User: An exposed valine on a helix, with a threonine and a lysine nearby, marks this site on a helix-turn-helix domain-containing protein from Listeria. The binder is a nanobody.

Target: MTKRKIDIKLNELLYKKNMSLTKLSVLTGIEIARLSELANNKKKSIYLEHICKIAEVLEIEDIQDFFQLERDEQLNYKEKKKQNYDDK

Starting nanobody: QVQLVESGGGLVQAGGSLRLSCTASGRTFSRLQIAWFRQAPGKERDRVSAIDKDGEAIWYHDSVKGRFTISRDNAKNTVYLQMNSLKPEDTAVYYCAAWSDDDDYPYADDYYWGQGTQVTVSS

The two are predicted to dock like this:
């Protein structure tokens, strides 16, 4: 069974809307560190309220604009490269 | 680095007004976003308002929208919070906080914090 991951498309949305992470933090009221974690996929959990606030500011109607369900092949590759480096 | 000093707090009757000032020392003020936070006893610190470095993006918490106005004067390295129609529930220590586009925010809140100023609204 092929592993799946969710990729959060916040940086792509910011680019399309010509919006900085810093300005989004001001406009949504979400702390800059929390937005950075979200944009870089650092957490395995999210607050739904944060997604709503971002969608309001960016005028997004479709949940698919935030999330992409993908195969987790890149993570498996990174784990293998990290393991080989540590063995050296 | 950046030091922030708040002023303008005090005791005021409900319905009254106060203007808070946040003055930054340092040559980087024009690169700073500024937010006002408040913390009542026994409660978490909550963000009240924010303004970006250019003064183009402004945010207010719903509880203060229409009553508070944030502004900045980059020539004086100062951000203001005009607080009108004050209510007893606005009683708190008010803090200004600053951050810059140049900072790395992967895992922590990297604010520069002021020491706070007390606002007390009596009924």
């Amino acid at each position: 069974m092929t592993k799946r991951k969710i990729d959060i498309k916040l940086n792509e949305l910011l680019y399309k809307k010509n919006m900085s992470l810093t300005k989004l933090s001001v406009l949504t009221g979400i702390e800059i560190a929390r937005l950075s974690e979200l944009a870089n996929n650092k957490k395995k959990s999210i607050y739904l309220e944060h997604i709503c606030k971002i969608a309001e500011v960016l005028e997004i109607e479709d949940i698919q604009d935030f999330f992409q369900l993908e195969r987790d092949e890149q993570l498996n590759y990174k784990e293998k490269k990290k393991q080989n480096y540590d063995d050296k | 680095q950046v030091q922030l000093v708040e002023s303008g707090g005090g005791l005021v009757q409900a319905g009254g007004s106060l203007r808070l000032s946040c003055t930054a020392s340092g040559r980087t003020f024009s690169r700073l976003q500024i937010a006002w936070f408040r913390q009542a006893p026994g409660k978490e610190r909550d963000r009240v308002s924010a303004i970006d470095k250019d003064g183009e993006a402004i945010w207010y918490h719903d509880s203060v929208k229409g009553r508070f106005t944030i502004s900045r004067d980059n020539a004086k390295n100062t951000v203001y919070l005009q607080m009108n129609s004050l209510k007893p529930e606005d009683t708190a220590v008010y803090y200004c906080a600053a951050w810059s586009d140049d900072d790395d925010y992967p895992y922590a809140d990297d604010y520069y914090w002021g020491q706070g100023t007390q606002v007390t609204v009596s009924s």

How do they meet?

Expert: All structures and outcomes here are computed predictions, and none has been measured. Numbering runs sequentially along each chain, without an antibody scheme.

That valine, target V26, lies against binder A57, W59 and W99. Target T22 meets binder Q33, W99 and D101, while target K23 forms salt bridges with binder D52 and E56. The nanobody's framework contributes too, with F37 against target E31 and R47 hydrogen bonding to the backbone of target S25.

User: True or false: the first trial's edit, I51→W in CDR2, boosts the binder's affinity.

Expert: False; predicted affinity goes down. Binder I51 only grazes target V26, and with tryptophan the complex cannot be placed reliably. The large ring may not fit here. The starting sequence remains the working design.

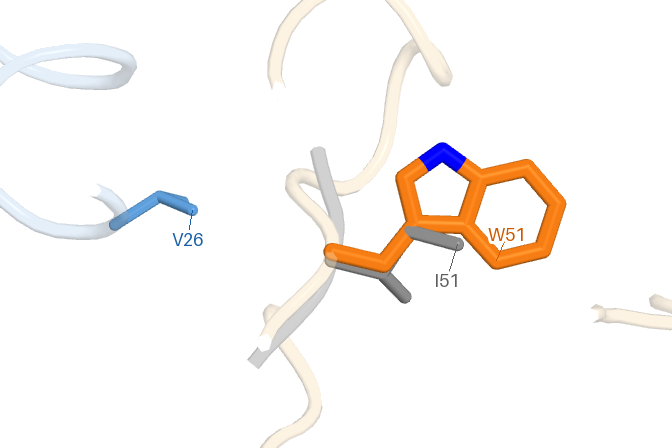
I51→W beside target V26, with the old side chain gray, the new one orange and target residues blue. Throughout, dashed lines are the polar contacts of just the one model drawn; a bond that most other predictions lack is treated as absent in the text.

User: After D109→H in CDR3, does the binder attach better?

Expert: No, it is predicted to attach about as before. Binder D109 sits near target E31, another negative charge. Histidine should relieve that repulsion, but no benefit appears, and its own contacts are uncertain. The working design keeps D109.

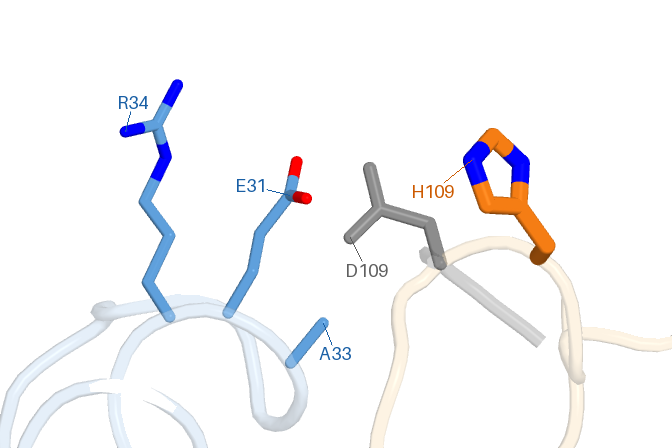
D109→H with target E31, A33 and R34.

User: If the CDR2 variant I58→T were built, would it beat the working design?

Expert: Most likely, by the prediction. Binder I58 brushes target V26 and L27, while the smaller, more polar threonine brushes only V26. Elsewhere, binder Q33 gains packing against V26, binder A57 loses it, and binder D52 loses its salt bridge to target K23. The benefit may come from the interface settling differently, though no single contact explains it. T58 is carried forward.

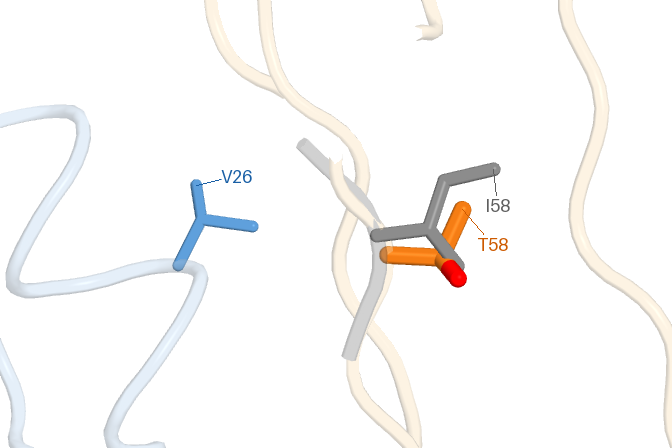
I58→T beside target V26.

User: Is the CDR3 variant Y111→D a stronger binder than the working design?

Expert: No, it is predicted to be much weaker. In the working design, binder Y111 rests against target I32 and hydrogen bonds to its backbone. Aspartate yields no dependable arrangement, probably because a short, charged side chain cannot cover that hydrophobic residue and lies near the target's acidic E31. Y111 stays.

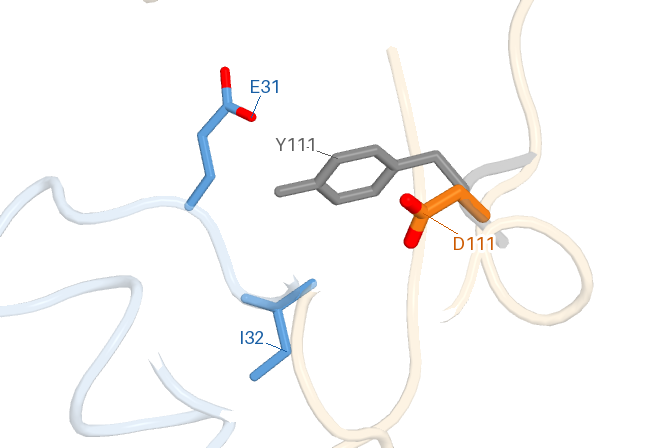
Y111→D laid onto the earlier design's pose, with target E31 and I32.

User: Would the CDR2 variant A57→D bind less well than the working design?

Expert: Yes, less well in the model. The methyl group of binder A57 lies against target L27, and the variant's placement is uncertain. Pressing a carboxylate against leucine plausibly strips water from the charge without offering it a partner. A57 stays.

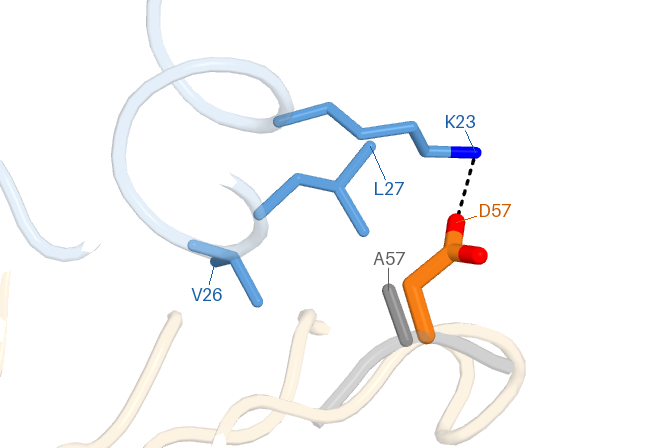
A57→D with target K23, V26 and L27.

User: Does A108→G in CDR3 favor binding or disfavor it?

Expert: Neither, the prediction suggests. Binder A108 touches target I32, whereas glycine makes no lasting contact. That methyl group seems dispensable, perhaps because larger binder residues also cover I32. The edit is not carried forward.

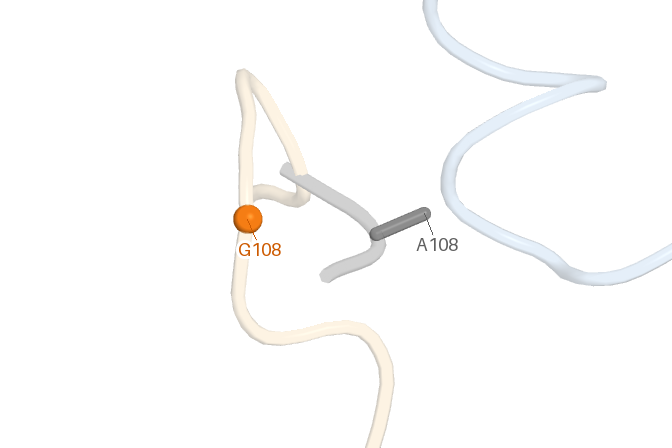
A108→G, with the old binder laid onto the new pose and no target residue close enough to draw.

User: True or false: D101→Y in CDR3 raises affinity.

Expert: False; computed affinity falls sharply. Binder D101 fits against target T22 and hydrogen bonds to it. With tyrosine, no convincing complex emerges. A compact carboxylate is a good acceptor for the threonine hydroxyl, and a long aromatic side chain probably cannot reproduce that geometry. D101 stays.

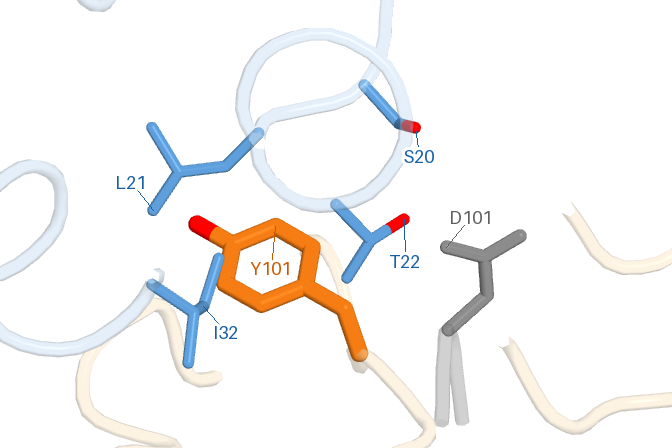
D101→Y laid onto the earlier design's pose, with target S20, L21, T22 and I32.

User: With A50→F in CDR2, does the binder attach better than before?

Expert: No, it is expected to attach far less well. Binder A50 just reaches target V26, and the phenylalanine variant has no trustworthy placement. A light contact need not mean spare room, and the ring likely crowds the target helix or its own neighbors. A50 stays.

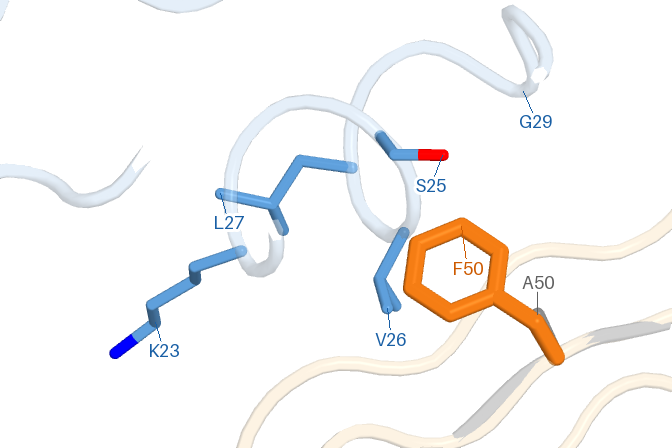
A50→F laid onto the earlier design's pose, with target K23, S25, V26, L27 and G29.

User: Assuming W99→F were made in CDR3, would it beat the working design?

Expert: Most likely, yes; predicted binding improves. Phenylalanine covers the same target residues as tryptophan: T22, V26 and I32. Around it, binder Q33 trades packing on V26 for a hydrogen bond to T22, binder R47 bonds to the V26 backbone, and binder A50 closes against V26. Binder E56 loses its salt bridge to target K23. The smaller ring may let the surfaces fit more closely while preserving hydrophobic cover. F99 joins the working design.

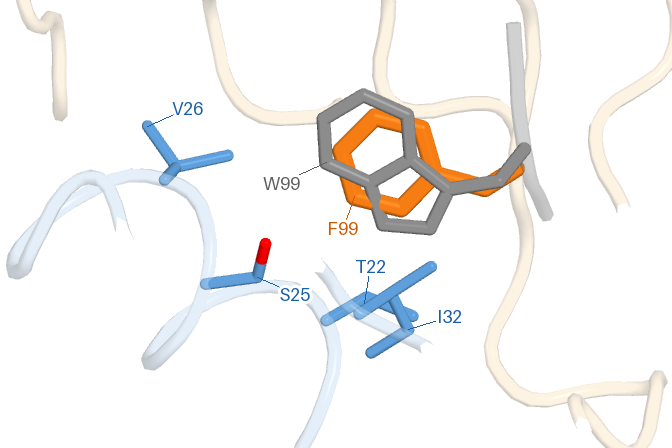
W99→F with target T22, S25, V26 and I32.

User: Does D101→T make a stronger binder than the working design?

Expert: No, a far weaker one, as modelled. Binder D101 now hydrogen bonds to target S20 and to both the side chain and backbone of target T22. The threonine variant cannot be positioned with confidence. Although polar, a lone hydroxyl probably cannot replace two carboxylate oxygens in this network. The edit is dropped.

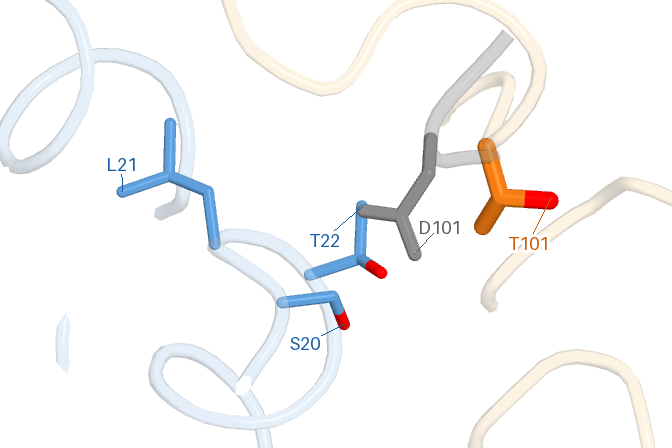
D101→T with target S20, L21 and T22.

User: Would the CDR2 variant D52→Y bind less well than the working design?

Expert: No, it is predicted to bind better. In this comparison, binder D52 forms a salt bridge with target K23. Tyrosine instead spreads over target T22, K23 and V26 and hydrogen bonds to target S20. Binder D54 takes up a salt bridge to K23 and binder Q33 returns to V26, although binder R47 and D101 each lose a bond to the target backbone.

A ring tipped with a hydroxyl seems to suit this partly nonpolar patch, with a neighbor available to pair with the lysine. Y52 is carried forward.

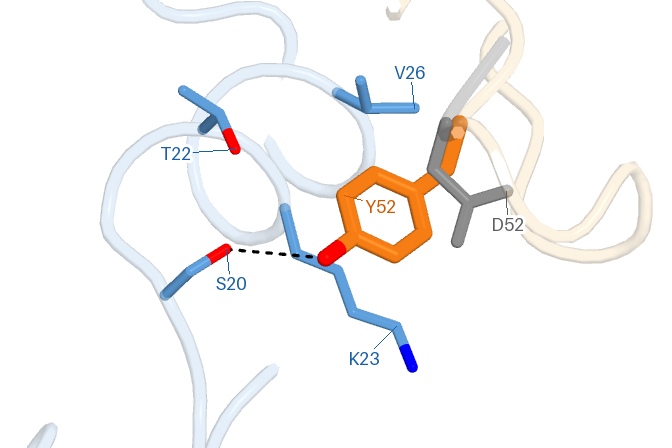
D52→Y with target S20, T22, K23 and V26.

User: Does Y107→T in CDR3 help binding or hinder it?

Expert: It hinders predicted binding. Both side chains only skim target A33. The variant even adds contacts, from binder R47 to the target V26 backbone, binder Y105 to target N40, and binder P106 to target I32. The contacts therefore don't explain the decline. Y107 stays.

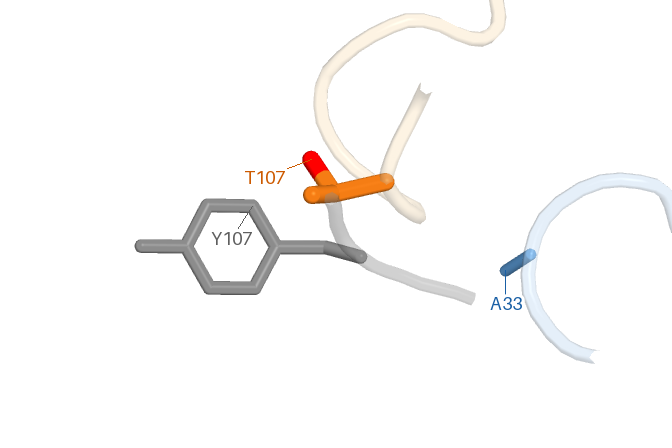
Y107→T beside target A33.

User: True or false: D110→G in CDR3 boosts affinity.

Expert: True, modelled affinity goes up. Binder D110 has no consistent target contact, and glycine comes only lightly against target I32. Binder R47 regains its bond to the target V26 backbone, while binder W59 loses its packing on target T28. Glycine may ease the loop's shape, or removing a charge may help, but the direct contacts don't settle it. G110 joins the working design.

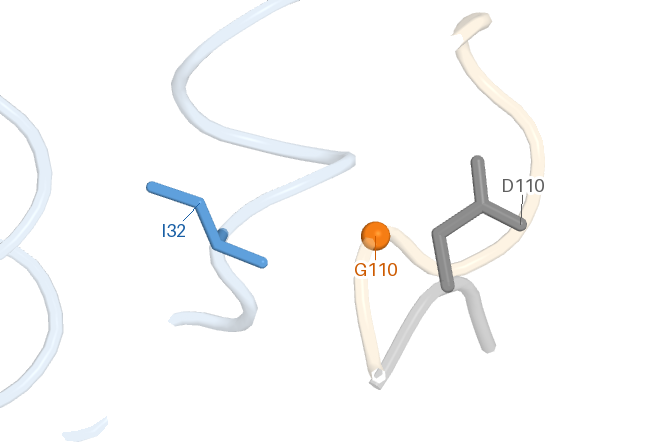
D110→G beside target I32.

User: After D54→N in CDR2, does the binder attach better?

Expert: No, it is predicted to attach less well. Binder D54 pairs with target K23, whereas asparagine holds no stable contact. Their shapes are similar, so the lost charge is the likely cause. A new contact between binder F99 and target S25 apparently fails to compensate. D54 stays.

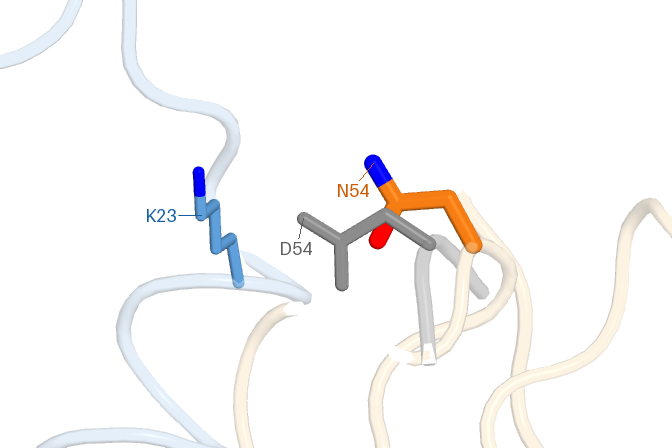
D54→N beside target K23.

User: If D101→V were built, would it beat the working design?

Expert: Probably not; it is predicted to fall far short. Binder D101 hydrogen bonds to target S20 and T22, while valine merely grazes T22. Binder Q33 also loses its bond to T22, and binder R47 exchanges bonds to target S25 and V26 for one to the target G29 backbone. Valine's side chain accepts no hydrogen bonds, so together with tyrosine and threonine it points to a need for the carboxylate. D101 stays.

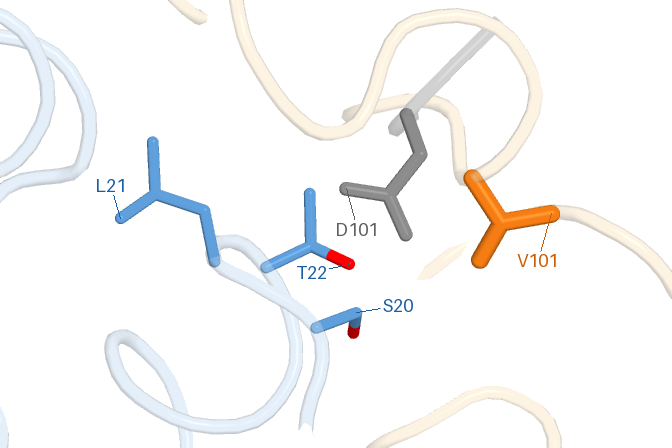
D101→V with target S20, L21 and T22.

User: Is the Y52→D variant a stronger binder than the working design?

Expert: No, weaker by the prediction. Restoring aspartate recovers a salt bridge to target K23 but gives up the bond to target S20 and the ring's cover of T22, K23 and V26. Binder Q33 also loses its packing on V26. As in the forward trial, broad contact appears to be worth more here than the charge pair. Y52 stays.

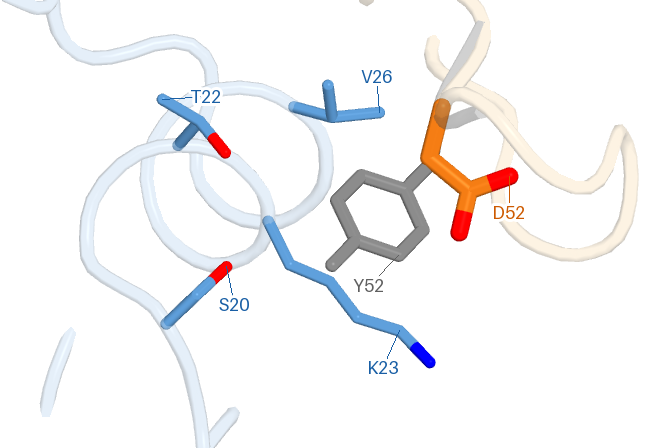
Y52→D with target S20, T22, K23 and V26.

User: Would Y52→E bind less well than the working design?

Expert: Yes, much less well in the model. Glutamate could in principle reach target K23, but no reliable complex is predicted. Like aspartate, it lacks the ring that lies across target T22, K23 and V26, which probably accounts for some of the loss. The contacts don't explain why this drop is larger. Y52 stays.

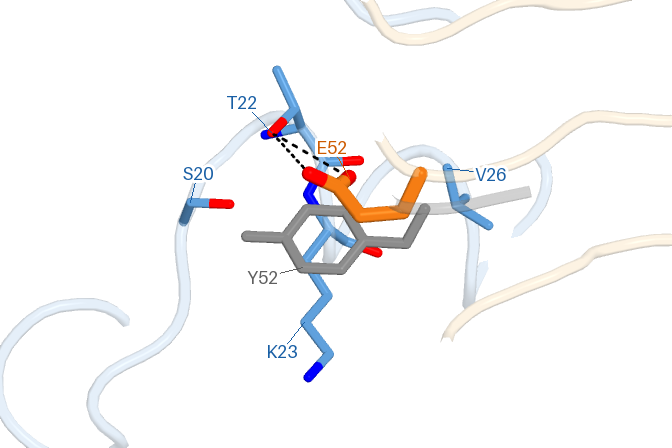
Y52→E with target S20, T22, K23 and V26.

User: Which design comes out best overall?

Expert: The one carrying I58→T, W99→F, D52→Y and D110→G. It is predicted to bind far better than the start, with moderate confidence in the modelled interface.

Final nanobody: QVQLVESGGGLVQAGGSLRLSCTASGRTFSRLQIAWFRQAPGKERDRVSAIYKDGEATWYHDSVKGRFTISRDNAKNTVYLQMNSLKPEDTAVYYCAAFSDDDDYPYADGYYWGQGTQVTVSS

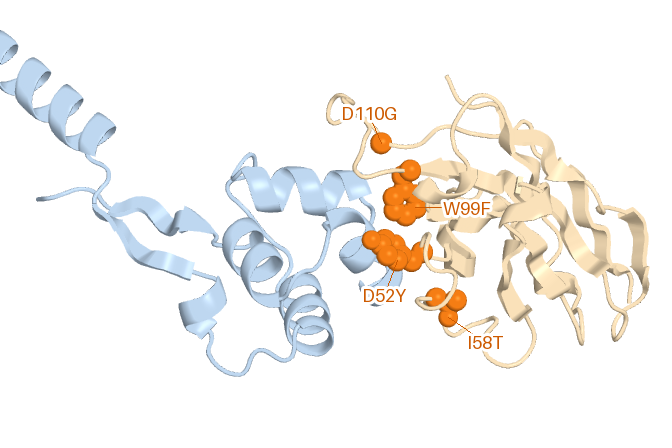
The whole final complex, with the target pale blue, the binder pale orange and side chains that differ from the start as orange spheres.

User: What does this target want from a binder?

Expert: The predictions favor aromatic cover over target T22, V26 and I32, bordered by well-placed polar groups. On the binder, that means tyrosine at 52, phenylalanine in preference to tryptophan at 99, and tyrosine at 111, which meets target I32 and hydrogen bonds to target E31. They favor aspartate at binder 101 for target S20 and T22, and a negative charge at binder 54 for target K23. Binder Q33, F37, R47 and W59 complete the interface, though no trial tests them.

Alanine suits binder 50 and 57, against target V26 and L27. Threonine at binder 58 and glycine at 110 are also favored, perhaps indirectly.

For predicted binding, the binder changes to avoid are bulky rings at 50 or 51, acids at 52, 57 or 111, threonine at 107, neutralizing D54, and replacing D101, where aromatic, polar and aliphatic substitutes all cost heavily.